# Nanobody design review: a TOPRIM domain protein from the TACK group

The target is a TOPRIM domain protein from the TACK group.

Target sequence: MGSRELLKSLMEWRDQISMRASSETVEIVVEGPKDKEALSLLGIKANYTYAGSLLRDVRELGERRVRGRTFIIMTDFDKEGMKIYGKLKTILTQYGGKLDEGPRNEYRRRGFPKLIEELRGFLERRFPDWDLLLNSQLD

Starting nanobody, numbered sequentially rather than by an antibody scheme: QLQLVESGGGLVQAGGSMRLSCAASGSINLNFAGWHRQAPGKQRELVAAISNRATYYDDSVKGRFTISRDNTKNTVYLQMNSLKVEDTAVYYCARFLLGGPRDKYWGQGTQVTVSS

Predicted structure:
């Protein structure tokens, strides 16, 4: 895939996850602050939740933590991130939380970096003007 | 005053069709916009959204609803086909800011009622 086509694919993905996370009842789940920062720099403004905190809160509060909420899990795609994803999917499903797996599945299919925090470096190395391109989409 | 105005709602029989329109004041662009709905006793949920690069549809409406945009009229449309009783809701148009949706500009909503 050429660089211009890859950037288009990333911006399409960015738009889709932003659309899906538009409601205050949708949370994007990440592993840590660097992952949140990487997604935020793409302009994905959402309710971010850390995976560890979510696991703890659901164990303590059960259905009350997840009722009426939807979760988009964006933990890393390495071995540890996939393990965390499995734990989250199991416990959220157990208590009736809604999972929107679309953005995670599309991220992997489109071939973006396995570590979410690497998105910024990926963009900078491949698209020196990425911030100008991103900003042209802001109101 | 800057605002979004929804129109096209009303009463329709199940299986029927309806087209909603969302017109924006001239200084508001709809380059990144969508439709939400709120059914009785439920939270407002995203139904469909459109940008210059992508569209999104909730699974419950895929194949039945189509979102589109006419930039010359500064208007976004929701074509709803094969309507079901569970589509009954107030439908709200929203303009999103790029870089993530902030529902900064909402319309007043238009009622869609689907009778069996």
């Amino acid at each position: 895939m050429g660089s211009r086509e890859l950037l288009k694919s990333l911006m399409e993905w960015r738009d889709q996850i932003s659309m899906r996370a538009s409601s205050e009842t949708v949370e994007i789940v990440v592993e840590g602050p660097k992952d949140k920062e990487a997604l935020s720099l793409l302009g994905i403004k959402a309710n971010y939740t850390y995976a560890g905190s979510l696991l703890r809160d659901v164990r303590e509060l059960g259905e009350r933590r997840v009722r009426g909420r939807t979760f988009i899990i964006m933990t890393d795609f390495d071995k540890e991130g996939m393990k965390i994803y499995g734990k989250l999917k199991t416990i959220l499903t157990q208590y009736g939380g809604k999972l929107d797996e679309g953005p995670r599945n599309e991220y992997r299919r489109r071939g973006f970096p396995k570590l979410i925090e690497e998105l910024r470096g990926f963009l900078e190395r491949r698209f020196p003007d990425w911030d100008l391109l991103l900003n042209s989409q802001l109101d | 005053q800057l605002q979004l105005v929804e129109s096209g709602g009303g009463l329709v029989q199940a299986g029927g069709s309806m087209r909603l329109s969302c017109a924006a004041s001239g200084s508001i662009n709809l380059n990144f916009a969508g439709w939400h709905r709120q059914a009785p006793g439920k939270q407002r949920e995203l139904v469909a959204a459109i940008s210059n690069r992508a569209t999104y549809y909730d699974d419950s409406v895929k194949g039945r609803f189509t979102i589109s945009r006419d930039n010359t009229k500064n208007t976004v449309y929701l074509q709803m086909n094969s309507l079901k009783v569970e589509d009954t809701a107030v439908y709200y148009c929203a303009r999103f800011l790029l870089g993530g949706p902030r529902d900064k500009y909402w319309g007043q909503g238009t009622q869609v009622t689907v009778s069996s």

All structures and binding outcomes here are computed rather than measured.

## CDR2 against target D15 and M19

If the starting binder is given S51R, it is predicted to bind the target far worse. Binder S51, in CDR2, hydrogen-bonds to D15 on a target helix. With arginine there, no reliable binding pose emerges. Arginine could in principle pair with aspartate, so the likely problem is fitting its long side chain into the space a serine occupies.

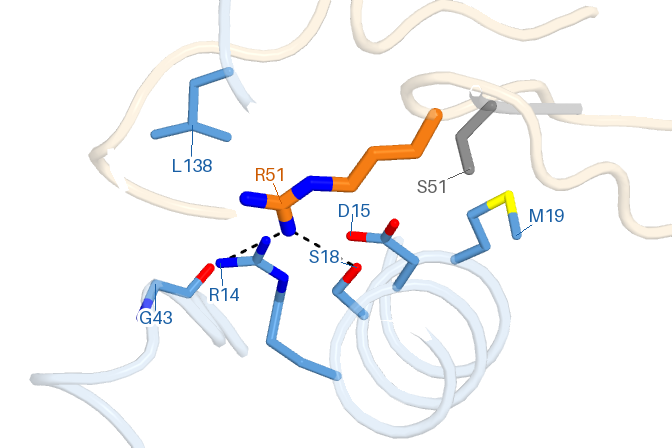
S51R with nearby target residues including D15, S18 and M19, showing the old side chain in gray, the new one in orange and the target's residues in blue. Throughout, dashed lines are the polar contacts of just the one model drawn; the text counts only contacts that most of the models share.

Carrying S51G, the modelled complex appears far less stable than the starting one. Glycine removes the hydroxyl that bonds to target D15, and again the binder cannot be placed with confidence. Crowding cannot explain this loss. Taken together, the two changes suggest that position 51 needs both small size and a hydrogen-bonding group.

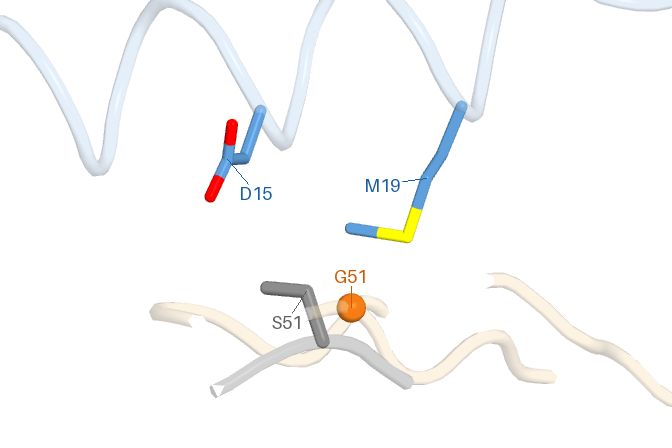
S51G, shown with target D15 and M19.

The A49Y variant is predicted to associate with the target far less readily than the starting design. Binder A49, in CDR2, rests its methyl group against target M19, whereas the tyrosine variant has no dependable pose. A large ring probably cannot fit where alanine meets the methionine. The starting design remains the current lead.

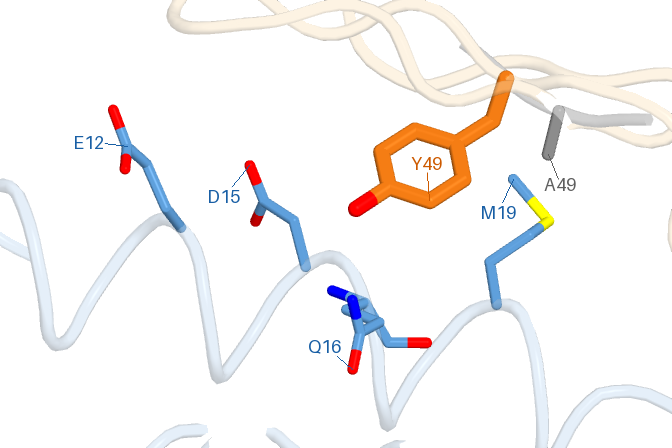
A49Y beside target E12, D15, Q16 and M19.

## The CDR3 loop

With the starting design as the baseline, R102E raises predicted affinity. Neither arginine nor glutamate at this CDR3 position holds a steady contact with the target, so direct contacts do not explain the gain. Reversing the charge might alter longer-range electrostatics or the shape of the loop. R102E is carried forward in the new lead.

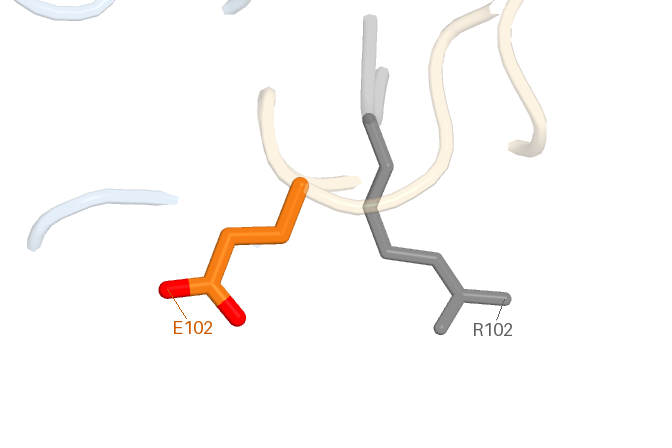
R102E, with the old binder overlaid on the new pose and no target residue near enough to draw.

Given F96M, the current lead is expected to bind the target about as well as before. Binder F96 lies against target S22, which methionine only grazes. Trading the ring for a flexible chain thins this contact at no evident cost, suggesting that phenylalanine itself is not essential. The lead keeps F96.

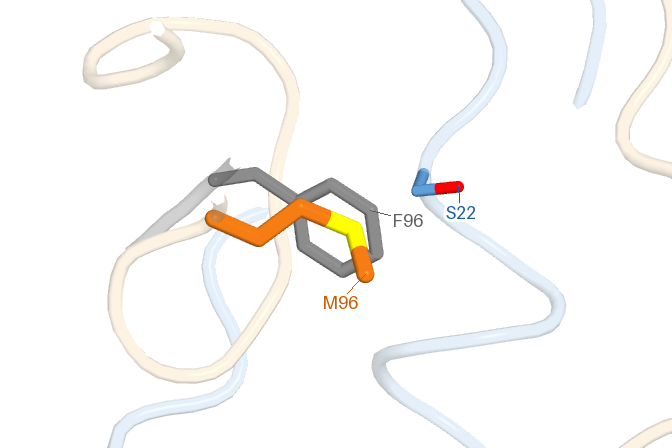
F96M next to target S22.

With G100R, the computed complex appears about as stable as the current lead's. Binder G100 forms a backbone-to-backbone hydrogen bond with target K45, while arginine makes no lasting contact. Binder P101 now meets K45, and binder Y56 loses its contact with target M19. These shifts bring no net benefit, and the change is not kept.

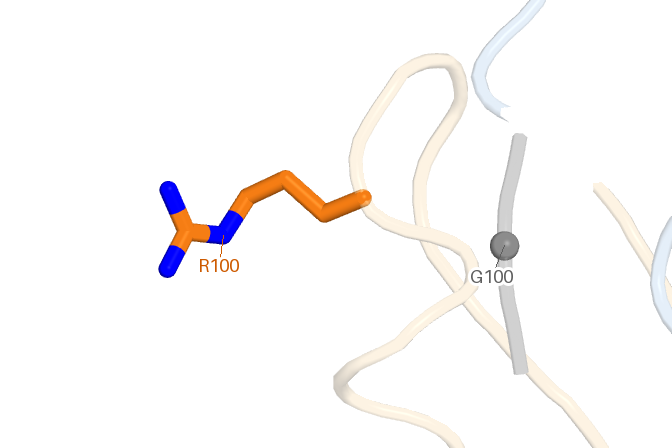
G100R, with the old binder superimposed on the new pose and no target residue within drawing range.

## CDR2, CDR1 and the target's helix and tail

The N52L variant is expected to associate less readily than the current lead. Binder N52, in CDR2, has no steady target partner, while leucine reaches Q137 near the target's C-terminus. The added contact does not account for the decline. Asparagine often supports tight turns, so leucine may suit the shape of CDR2 less well.

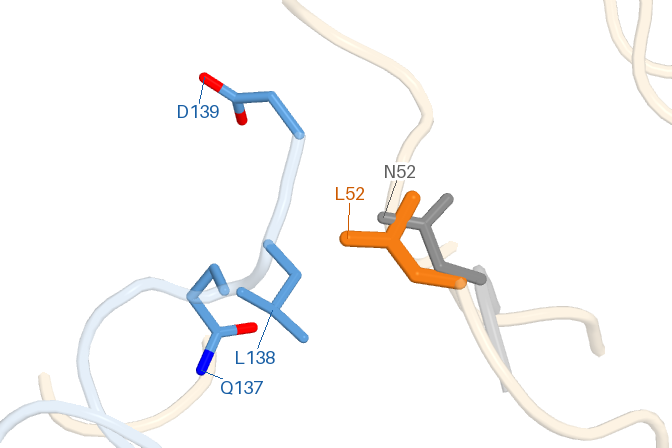
N52L with target Q137, L138 and D139.

Relative to the current lead, I50P sharply lowers predicted affinity. Binder I50 only brushes target M19, yet the proline variant yields no trustworthy pose. Proline restricts the backbone and lacks an amide hydrogen, so it plausibly distorts the stretch that presents binder A49 and S51 to the target.

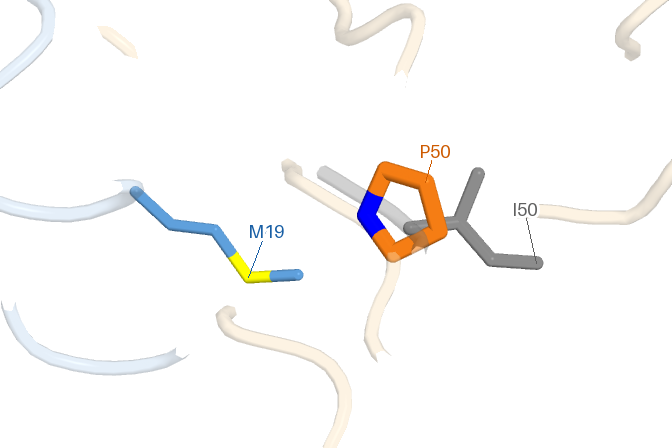
I50P near target M19, with the variant laid onto the earlier design's pose.

If the lead receives F32S, it is predicted to bind worse. Binder F32, in CDR1, covers target S18 and M19. Serine gives up that packing and hydrogen-bonds to target D139. Binder R53 gains a salt bridge to D139, binder L98 shifts from target R14 to D15, and binder F96 loses target S22. The new polar contacts apparently cannot replace the packing along the helix, and the lead still carries only R102E.

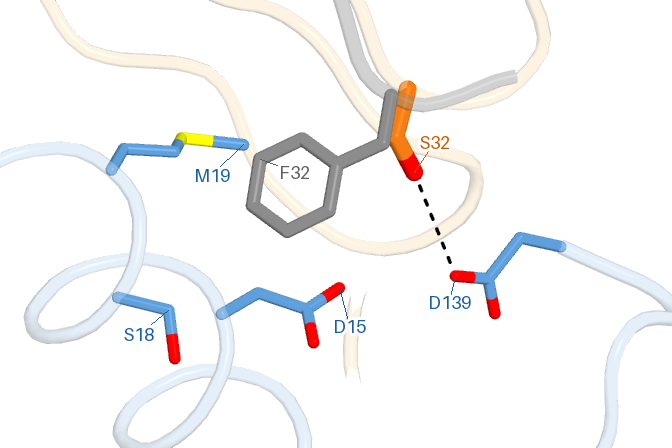
F32S among target D15, S18, M19 and D139.

## The middle of CDR3

Carrying L98F, the modelled complex looks about as stable as the current lead's. Binder L98 contacts target R14 and L138. Phenylalanine keeps R14 and exchanges L138 for target S18 and G43, while binder framework residue L46 gains contact with target M19. The site seems to accept either hydrophobic side chain, and leucine stays.

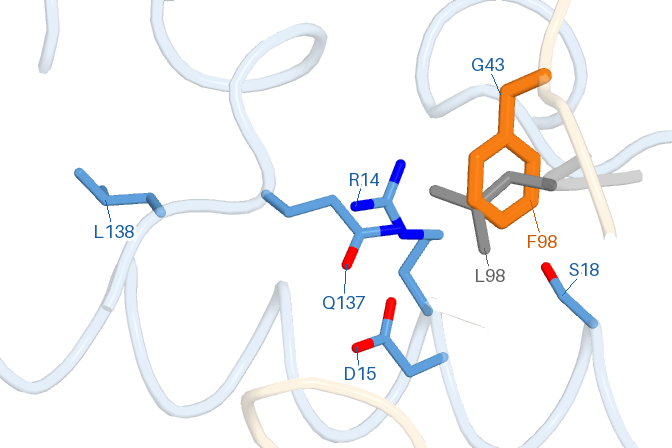
L98F with surrounding target residues, including R14, S18, G43 and L138.

The P101H variant is predicted to associate about as readily as the current lead. Binder P101 sits against target E24, whereas histidine meets target A46. Elsewhere, binder L46 picks up target M19 and binder L98 loses target R14. This looks like an even exchange in a tolerant part of the loop, and the change is not retained.

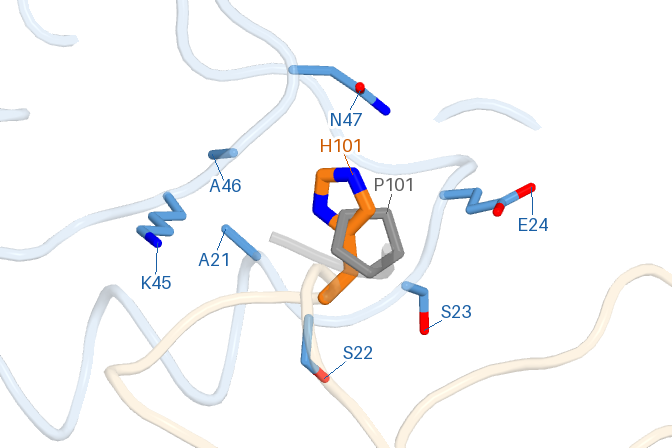
P101H with target residues including S22, E24, K45 and A46.

## CDR2 along the target helix

Tried again, now with the R102E lead as the baseline, S51G greatly lowers predicted affinity. In this lead, binder S51 both touches and hydrogen-bonds to target D15, and glycine once more leaves no convincing pose. The same result in two backgrounds supports a role for the hydroxyl, although glycine's extra flexibility could also contribute.

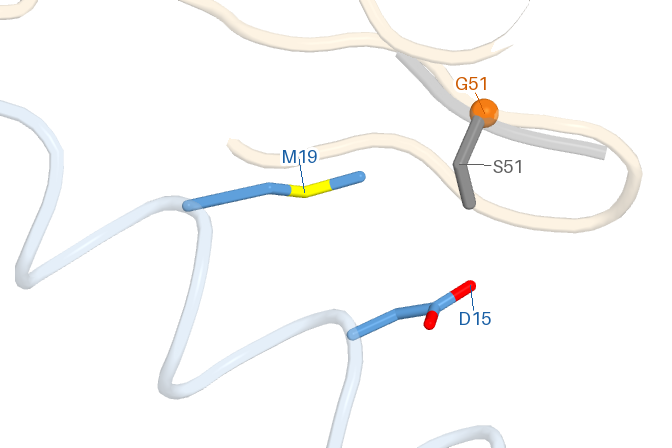
S51G beside target D15 and M19, with the variant overlaid on the earlier design's pose.

Given Y56E, the binder is expected to bind the target better than the current lead does. Binder Y56, in CDR2, lies across target M19 and R20. Glutamate keeps both contacts, adds target Q16 and forms a salt bridge with R20. Its methylene groups can still pack while its carboxylate pairs with the arginine, which probably explains the gain.

Binder framework residue H36 also gains a hydrogen bond to target S22, while target Q16 loses its packing with binder A54 and its hydrogen bond to the backbone of binder T55. Y56E joins R102E in the lead.

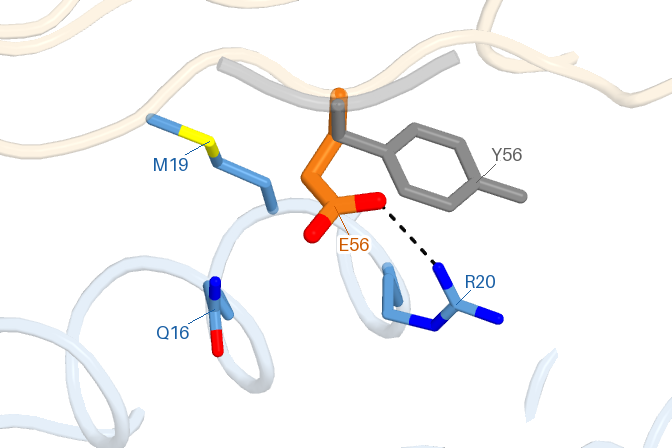
Y56E facing target Q16, M19 and R20.

## CDR3 and CDR1 around the target's helix and loops

Carrying F96W and L97S together, the computed complex appears more stable than the current lead's. Binder F96 contacts target S22, and the larger tryptophan spans both S22 and M19. Binder L97 has no steady contact, whereas S97 makes a backbone hydrogen bond to target K45. Binder S51 also comes into contact with M19.

Fuller burial of the methionine and better placement of the CDR3 backbone are both plausible causes, but neither change is tested alone, so neither can take the credit. Both are carried forward.

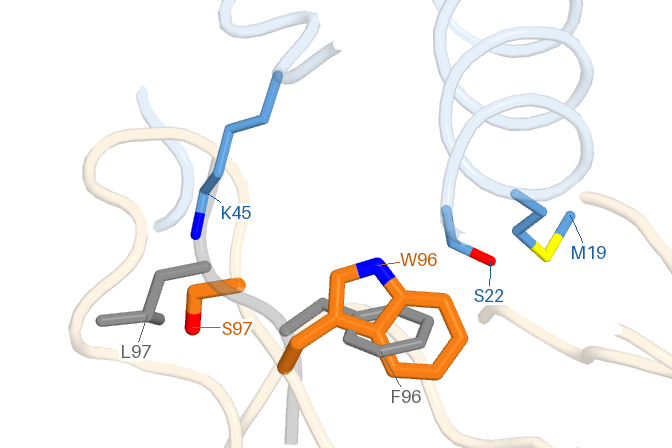
F96W and L97S with target M19, S22 and K45.

The N31T variant is expected to associate about as readily as this new lead. Binder N31, in CDR1, has no consistent partner, and threonine only just reaches target D15. Binder S51 meanwhile loses its contact with target M19. Position 31 seems peripheral, and asparagine stays.

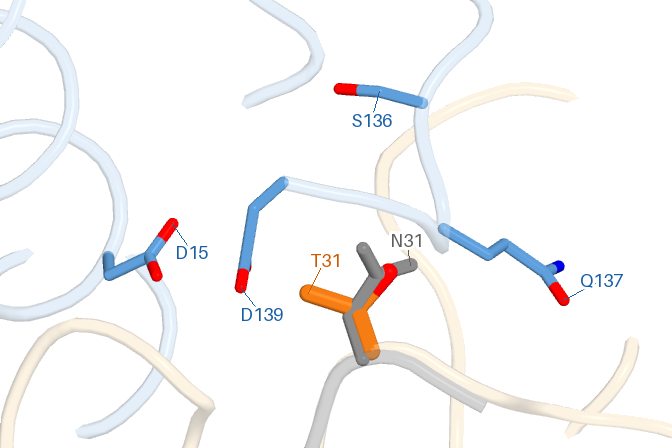
N31T with target D15, S136, Q137 and D139.

Against the current lead, G99E keeps predicted affinity near baseline. Binder G99 makes a main-chain hydrogen bond with the backbone of target G43. Glutamate rests against G43 without that bond, and binder R53 loses its salt bridge to target D139. Neither interaction appears indispensable, but the change offers no advantage and is not kept.

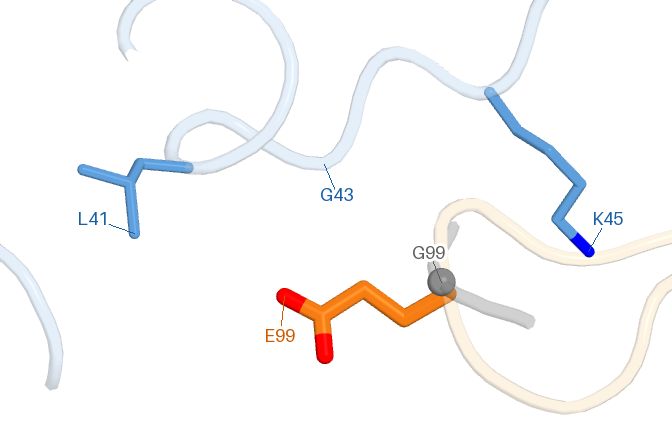
G99E near target L41, G43 and K45.

## The interface as a whole

The best design combines Y56E, F96W, L97S and R102E. It is predicted to bind far better than the starting nanobody, and its interface is modelled with confidence.

Final sequence: QLQLVESGGGLVQAGGSMRLSCAASGSINLNFAGWHRQAPGKQRELVAAISNRATEYDDSVKGRFTISRDNTKNTVYLQMNSLKVEDTAVYYCARWSLGGPEDKYWGQGTQVTVSS

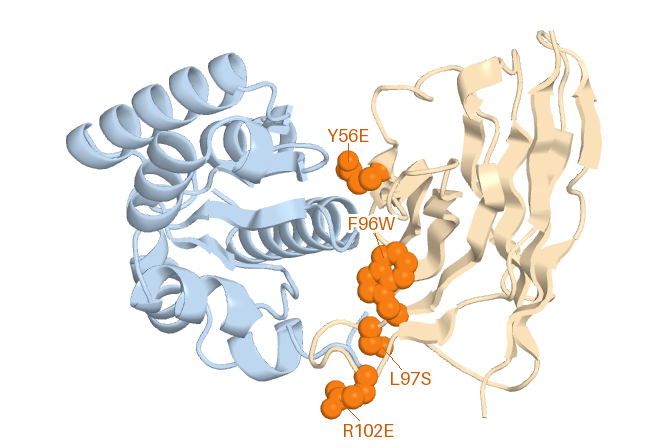
The whole final complex, with the target in pale blue, the binder in pale orange and the side chains that differ from the start as orange spheres.

The predictions favor a binder that surrounds target M19 with nonpolar surface and pairs with the charged residues nearby on the same helix. Around M19, that means a small side chain at binder position 49 and an aromatic ring at 32. Tryptophan at 96 adds to this cover, though its support comes only in combination with S97.

At target D15, the favored partner is the small hydrogen-bonding serine at binder position 51, joined by a salt bridge from binder R53, which no variant tests. Target R20 favors an acidic partner at binder position 56, and binder D59 supplies a second salt bridge in the final model. CDR3 meets target G43 and K45 largely through backbone hydrogen bonds, and the single changes tried at binder positions 98 to 101 make little difference. Glutamate is preferred to arginine at 102, for reasons the contacts do not reveal.

The predictions weigh most heavily against a bulky ring at binder position 49, proline at 50, and arginine or glycine at 51. They also disfavor leucine at 52 and serine at 32, even though each makes a new contact with the target.